# Antibody Fv variants against an HxlR family transcriptional regulator

The target was an HxlR family transcriptional regulator from Actinomycetes.

Target sequence: MDSDTDVPASAALASAGRLLVAGAAGPGCASRPVLEQVTTRWGMLIIAALIHGPHRFSRLRARVEGISQKMLSQHLKALVRANLVHREVEPTVPPQVTYSLTPLGESLSVPLTGLLSWFGAHTAELLAEPAAPGVGSAASPVAAAS

Starting Fv, numbered sequentially along each chain: VH: QVQLQQSRAELARPGASVKMSCKASGYDLVHYIIQWVKQRPGQALEWIGYIFPVLGELKNNQKFKDKATLTADKSSSTAYMQLSSLTSDDSAVYYCARPFQSTDYWGQGTTLTVSS VL: DIVLTQSPAILSVTPGDSVSLSCRASQSVDLYLHWYQQRSHESPRLLITYKKRLASGIPSRFSGNGSGTDFTLNINSVETEDFGMYFCQQSYSTPSTFGGGTKLEIK

Here is the predicted structure of the unmutated complex.
Amino acid sequence: MDSDTDVPASAALASAGRLLVAGAAGPGCASRPVLEQVTTRWGMLIIAALIHGPHRFSRLRARVEGISQKMLSQHLKALVRANLVHREVEPTVPPQVTYSLTPLGESLSVPLTGLLSWFGAHTAELLAEPAAPGVGSAASPVAAAS
Amino acid sequence: QVQLQQSRAELARPGASVKMSCKASGYDLVHYIIQWVKQRPGQALEWIGYIFPVLGELKNNQKFKDKATLTADKSSSTAYMQLSSLTSDDSAVYYCARPFQSTDYWGQGTTLTVSS
Amino acid sequence: DIVLTQSPAILSVTPGDSVSLSCRASQSVDLYLHWYQQRSHESPRLLITYKKRLASGIPSRFSGNGSGTDFTLNINSVETEDFGMYFCQQSYSTPSTFGGGTKLEIK
């Protein structure tokens, strides 16, 4: 029962839990609004659409299917304010505006695409119906989550 | 440190198939586009297509739709291109690349020779 | 498909000269134009991305400009290492396409 190689799993989980509470997910954390913005459907899709490089507003809207002009504008403003997206204006007539990821936004794209990749890899499992009640399974009538 | 290492040169007969690999090291290919490009000797580059594993996105040049099949194995960080029904026109150097970033990465190329 | 026409096909210069290479698109590609250098027996190397953004590690003697159909790669004071092939690529629409290339050779 020597402890040299054994950090108890409960101690590691408690440490991870305290980090989450103290970190960006904790109440009162100044970065929490950015976390909430980024983890929305639109926030993740906008960042994913910019991974390959800069886009004009209209091309970005086309790549993020279903987003309204107003919603895209609102999210882009928040992402620019958070230093995750860079807005560049070329002084032409009319002015041409381009959005790209900042270095900070690029670093964030890795964990976000990791999350998207996880969903892609487990789609069949996420959509599987639980076993029918009364066949030796106590599965509740919970709708399968995506 | 970041590298795309491509498989060795291939010699094939007409009508055969070959499968080339492009192994990413120093980063996880799932987060980036990998494109494939053909170059015959003394000629311009031709775009074959790309794969973007995180979104499950696959785009092919229609010219290569029945010729080239692009896949990726996320666990080994390796992209693949299979060329089928080979002809002498398929003799070329084939590159994989992570394009359109401030720093691009290209594999060293795989030479395919198709001869009867 | 969007055709990219590069000119001239061959450009013969003396080291120290400044040169401009042209790439013309058959329709607008907006900012989605990229420039590559390919030395003999080497993989392509990105020089300029998104019409004017200098790639990491590329000397400042390289620059790009242009509008949605007409693009220019400039090399100020050509060095001996600069000889080789130069290609443009558009990533505006599928399929992505490349120009036929300009060979920069020593006079």

All complexes were modeled, and the binding outcomes drawn from them were predictions rather than measurements.

## Candidate 1

The mutations were H to N at VH position 31 and L to F at VL position 31. The histidine had contacted target V110 and T113, hydrogen bonding to the latter, while the leucine lay against target R56 and T98. With both mutations, the binder was predicted to bind more readily than the starting Fv, and it became the working design.

VH N31 retained only packing against target T113, whereas VL F31 added target P54 and H55 to the leucine's contacts. Elsewhere, VH Y32 replaced VH F52 against target I51, VH Q101 met target H52, and the VL S91 backbone bonded to target R59. The broader aromatic surface may have helped, but neither mutation was tested alone.

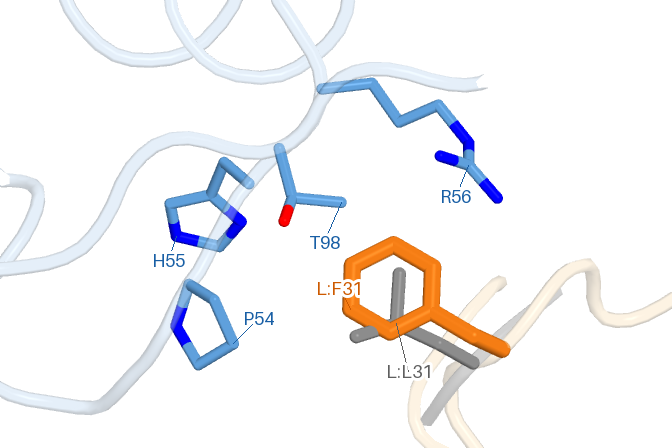
L to F at VL position 31, with the old side chain in gray, the new one in orange, and target P54, H55, R56 and T98 in blue. Only one of the repeated predictions is pictured each time, with dashes for its possible hydrogen bonds; the discussion ignores those that don't recur across predictions.

## Candidate 2

The mutation Y to F at VL position 32 altered a tyrosine that hydrogen bonded to target H55 and rested against target R59. According to the prediction, it made the binder far worse at holding the target, and it was discarded.

The complex could not be modeled reliably. Because phenylalanine lacks only the hydroxyl, loss of the bond to target H55 was the likely cause.

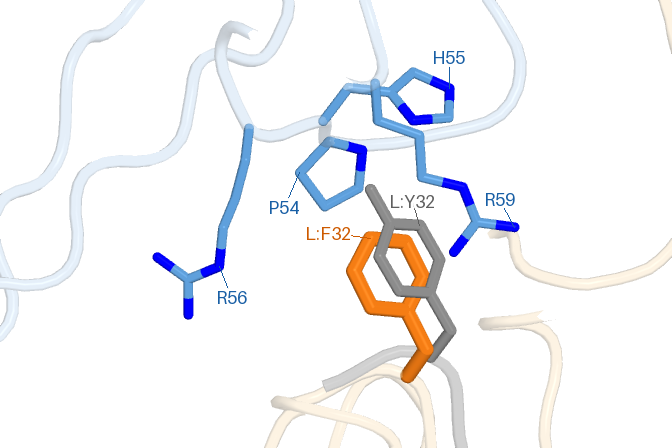
Y to F at VL position 32, shown with target P54, H55, R56 and R59.

## Candidate 3

The mutation L to M at VH position 55 replaced a leucine that grazed target L45 and A48. Our model suggested that it enhanced recognition of the target, and it was carried forward.

The methionine only brushed target A48, so its own contacts did not explain the gain. Hydrogen bonds appeared from VH N31 to target S117 and from the VH P99 backbone to target H52, possibly because the flexible side chain let the loops settle differently.

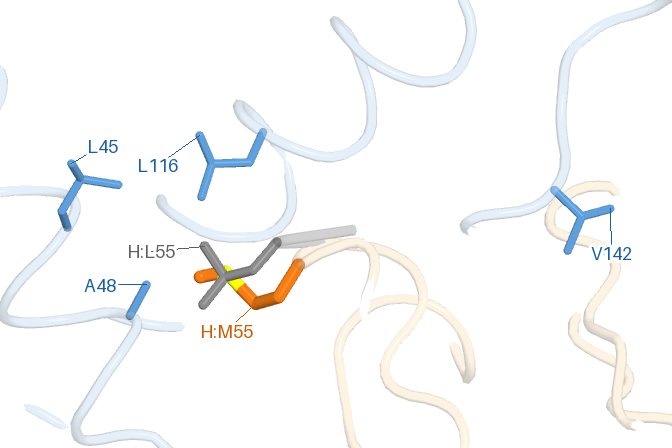
L to M at VH position 55, shown with target L45, A48, L116 and V142.

## Candidate 4

This candidate combined V to Y at VH position 54 with K to E at VL position 52. The valine had packed against target L116 and S117, and the lysine had formed salt bridges with target E88 and E90. Carrying both mutations, the binder was expected to bind much worse than the working design, which was retained.

No dependable binding geometry emerged. Tyrosine may have crowded the target helix, and glutamate may have repelled the acidic pair, but these effects could not be separated.

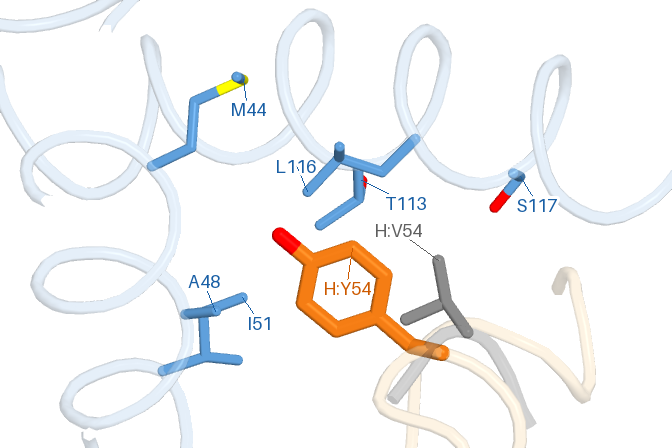
V to Y at VH position 54, shown with target M44, A48, I51, T113, L116 and S117.

## Candidate 5

A reversion, F to L at VL position 31, accompanied K to Y at VL position 52. The phenylalanine had covered target P54, H55, R56 and T98, while the lysine paired with target E88 and E90. Relative to the working design, the computed binding outcome was a loss, and neither mutation was kept.

VL L31 no longer reached target H55. VL Y52 packed against and hydrogen bonded to target E88 but could not form salt bridges. Either change could have been responsible, and an added bond from VH N31 to target T113 evidently did not compensate.

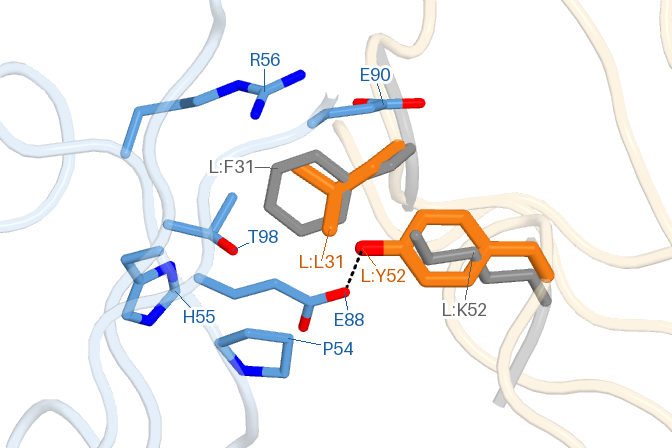
F to L at VL position 31 and K to Y at VL position 52, shown with target P54, H55, R56, E88, E90 and T98.

## Candidate 6

The mutation F to K at VL position 31 removed the ring lying across target P54, H55, R56 and T98. The binder was now predicted to bind far less readily, so the working design kept phenylalanine.

The new contacts were too uncertain to assign. Unlike leucine or phenylalanine, lysine would bring a positive charge beside target R56, suggesting that this site preferred a nonpolar partner.

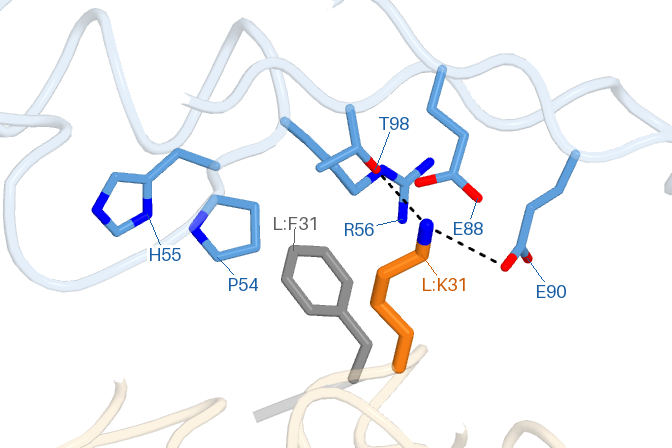
F to K at VL position 31, shown with target P54, H55, R56, E88, E90 and T98.

## Candidate 7

The mutation F to Y at VH position 100 added a hydroxyl to a ring in marginal contact with target H52 and G53. According to the prediction, the binder was about as good at holding the target as before, and the mutation was not adopted.

The tyrosine only skimmed target H52, while VH N31 traded its hydrogen bond to target S117 for one to target T113. The hydroxyl apparently found no useful partner.

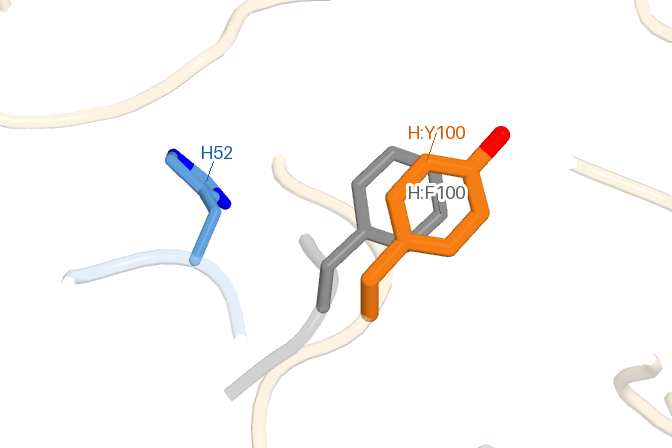
F to Y at VH position 100, shown with target H52.

## Candidate 8

The mutations were N to Q at VH position 31, K to R at VL position 52, and S to A at VL position 91. The asparagine had touched target T113 and bonded to target S117, the lysine had bridged target E88 and E90, and the serine had lightly contacted target R59. Our model suggested that the combination had little effect on recognition, and the working design stood.

VH Q31 hydrogen bonded to target T113 and the target V110 backbone, VL R52 paired only with target E88, and VL A91 remained peripheral. Gains and losses may have canceled, or each may have been small.

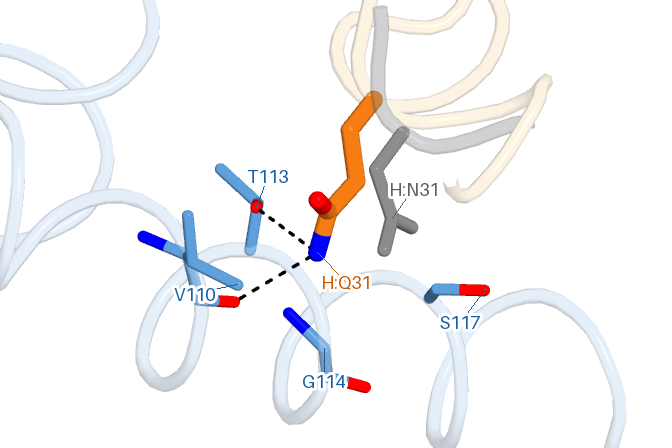
N to Q at VH position 31, shown with target V110, T113, G114 and S117.

## Candidate 9

The mutation Y to N at VL position 92 changed a residue that engaged target R59 through a backbone hydrogen bond. Carrying asparagine, the binder was predicted to bind better than the working design and replaced it.

The backbone bond persisted, and the new side chain also bonded to target R59. An amide oxygen suits arginine's hydrogen bond donors, although removal of the bulky ring could also have accounted for the gain.

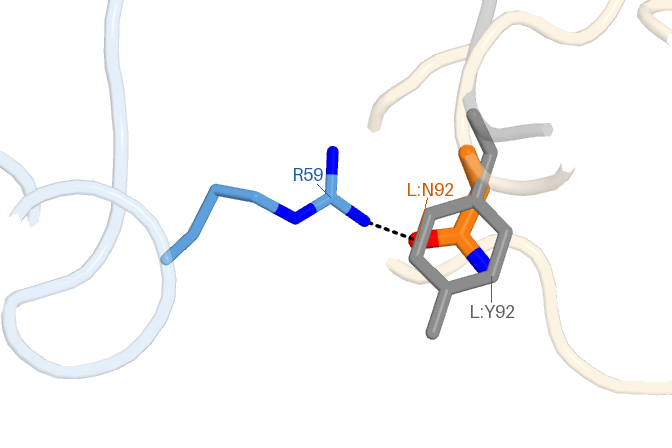
Y to N at VL position 92, shown with target R59.

## Candidate 10

The mutation R to M at VL position 53 replaced an arginine that lay against target P54 and formed a salt bridge with target E88. Compared with the working design, the modeled binding outcome was essentially neutral, and arginine stayed.

Methionine made only glancing contact with target P54, while VH N31 gained a bond to target T113. The lost salt bridge therefore seemed dispensable.

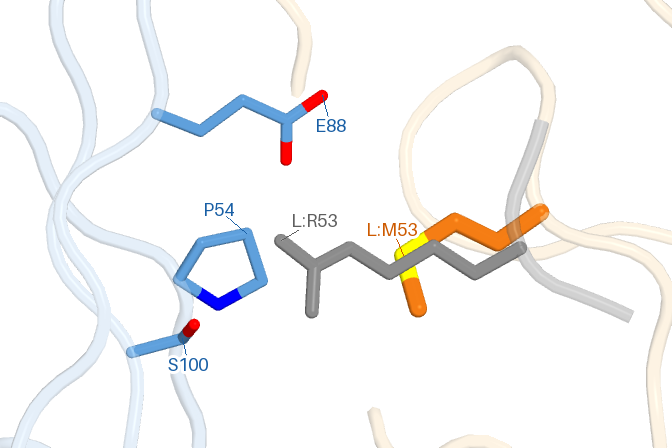
R to M at VL position 53, shown with target P54, E88 and S100.

## Candidate 11

This candidate combined N to Q at VH position 31, I to V at VH position 34, and R to M at VL position 53. The asparagine had touched target T113, the isoleucine had no persistent target contact, and the arginine had engaged target P54 and E88. The resulting binder was predicted to bind more readily, and all three mutations entered the working design.

VH Q31 again bonded to target T113 and the target V110 backbone, and framework residue VH K74 gained a bond to target S117. Neither VH V34 nor VL M53 contacted the target consistently. Glutamine's longer reach may have combined with a subtle loop adjustment, but no single mutation could be credited, particularly as both VH Q31 and VL M53 had appeared in neutral candidates.

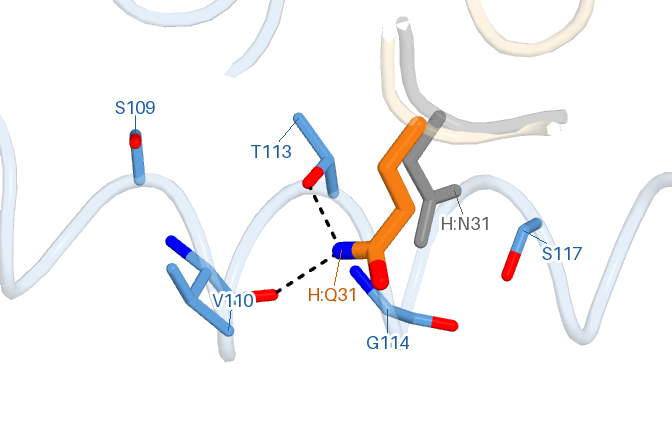
N to Q at VH position 31, shown with target S109, V110, T113, G114 and S117.

## Candidate 12

The mutation Y to E at VL position 50 replaced a tyrosine that bonded to the target H52 backbone and lay over target G53 and P54. According to the prediction, it left the binder much worse at holding the target, and it was rejected.

Glutamate kept only the contact with target P54. Also lost were the bond from VH Q101 to the target I51 backbone and the packing of VH V54 and VL D30 against target S117 and R56, respectively. The tyrosine probably helped seat both chains on the target, a role that a shorter, charged side chain could not fill.

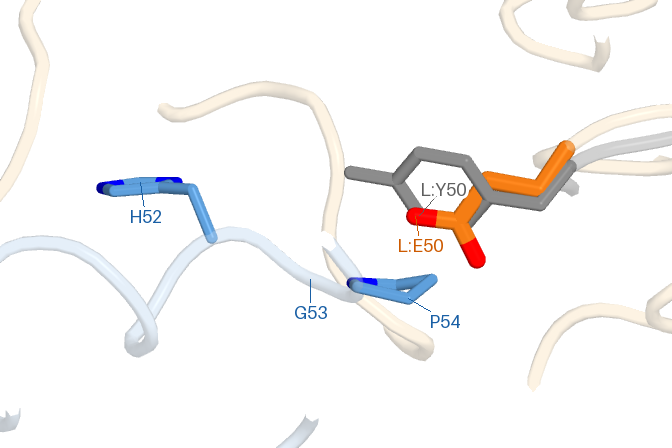
Y to E at VL position 50, shown with target H52, G53 and P54.

## Candidate 13

The mutation Y to F at VL position 32 recurred in the updated working design, where the tyrosine bonded to target H55 and packed against target H55 and R59. Our model suggested that it severely hindered recognition, and tyrosine was retained.

Phenylalanine still rested against target R59 but lost both interactions with target H55, supporting the inference that the hydroxyl secured this contact.

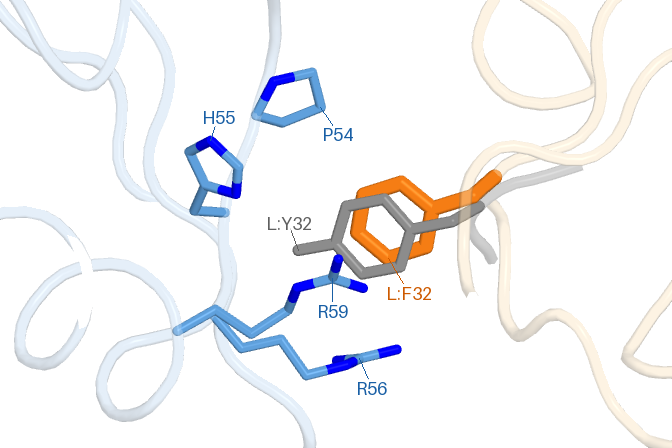
Y to F at VL position 32, shown with target P54, H55, R56 and R59.

## Candidate 14

The mutation N to L at VL position 92 replaced an asparagine that bonded to target R59 through both backbone and side chain. Carrying leucine, the binder was expected to bind much like the working design, which remained unchanged.

Only the backbone bond survived. The side-chain bond thus appeared unnecessary, and the gain in candidate 9 more plausibly reflected removal of tyrosine.

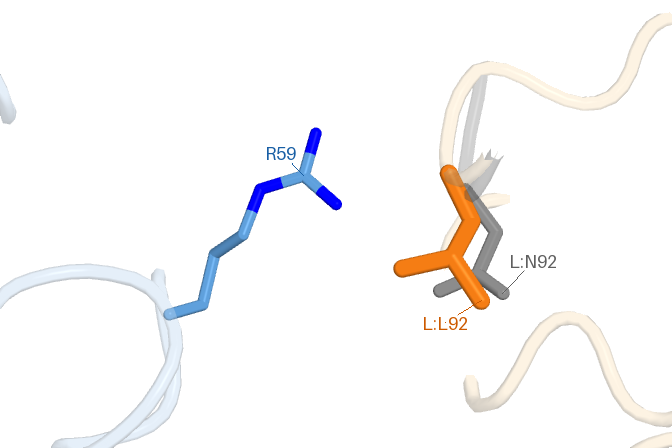
N to L at VL position 92, shown with target R59.

## Final design and target preferences

Candidate 11 was the best design overall, with predicted binding far better than that of the starting Fv. Its new residues were VH Q31, V34 and M55, and VL F31, M53 and N92.

Final sequence: VH: QVQLQQSRAELARPGASVKMSCKASGYDLVQYIVQWVKQRPGQALEWIGYIFPVMGELKNNQKFKDKATLTADKSSSTAYMQLSSLTSDDSAVYYCARPFQSTDYWGQGTTLTVSS VL: DIVLTQSPAILSVTPGDSVSLSCRASQSVDFYLHWYQQRSHESPRLLITYKKMLASGIPSRFSGNGSGTDFTLNINSVETEDFGMYFCQQSNSTPSTFGGGTKLEIK

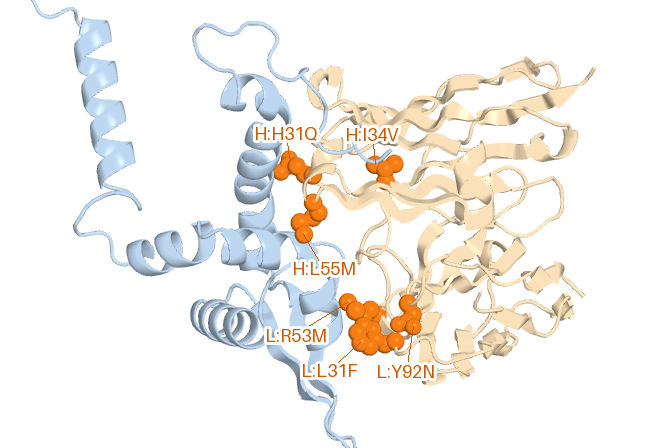
The final complex, with the target in pale blue, the binder in pale orange, and side chains differing from the start as orange spheres.

The predictions favored an aromatic grip on the target loop from H52 to R56. This meant tyrosines at VL positions 32 and 50, each supplying packing and a hydrogen bond, and a nonpolar residue, probably best phenylalanine, at VL position 31. VH Y32, I33, F52, P99 and Q101 surrounded target H52 but were never varied. Complementary charges flanked this core, with VL D30, VL K52 and VH E57 facing target R56, E90 and R63, respectively.

Along the target helices, the favored design placed a hydrogen bonding glutamine at VH position 31, a compact valine at VH position 54 and a flexible methionine at VH position 55. VL position 92 bonded to target R59 through its backbone and accepted either asparagine or leucine.

The predictions argued most clearly against removing the VL Y32 hydroxyl, or placing lysine at VL position 31 or glutamate at VL position 50. Added bulk at VH position 54 and loss of the positive charge at VL position 52 also appeared unfavorable, although each was tested only in combination.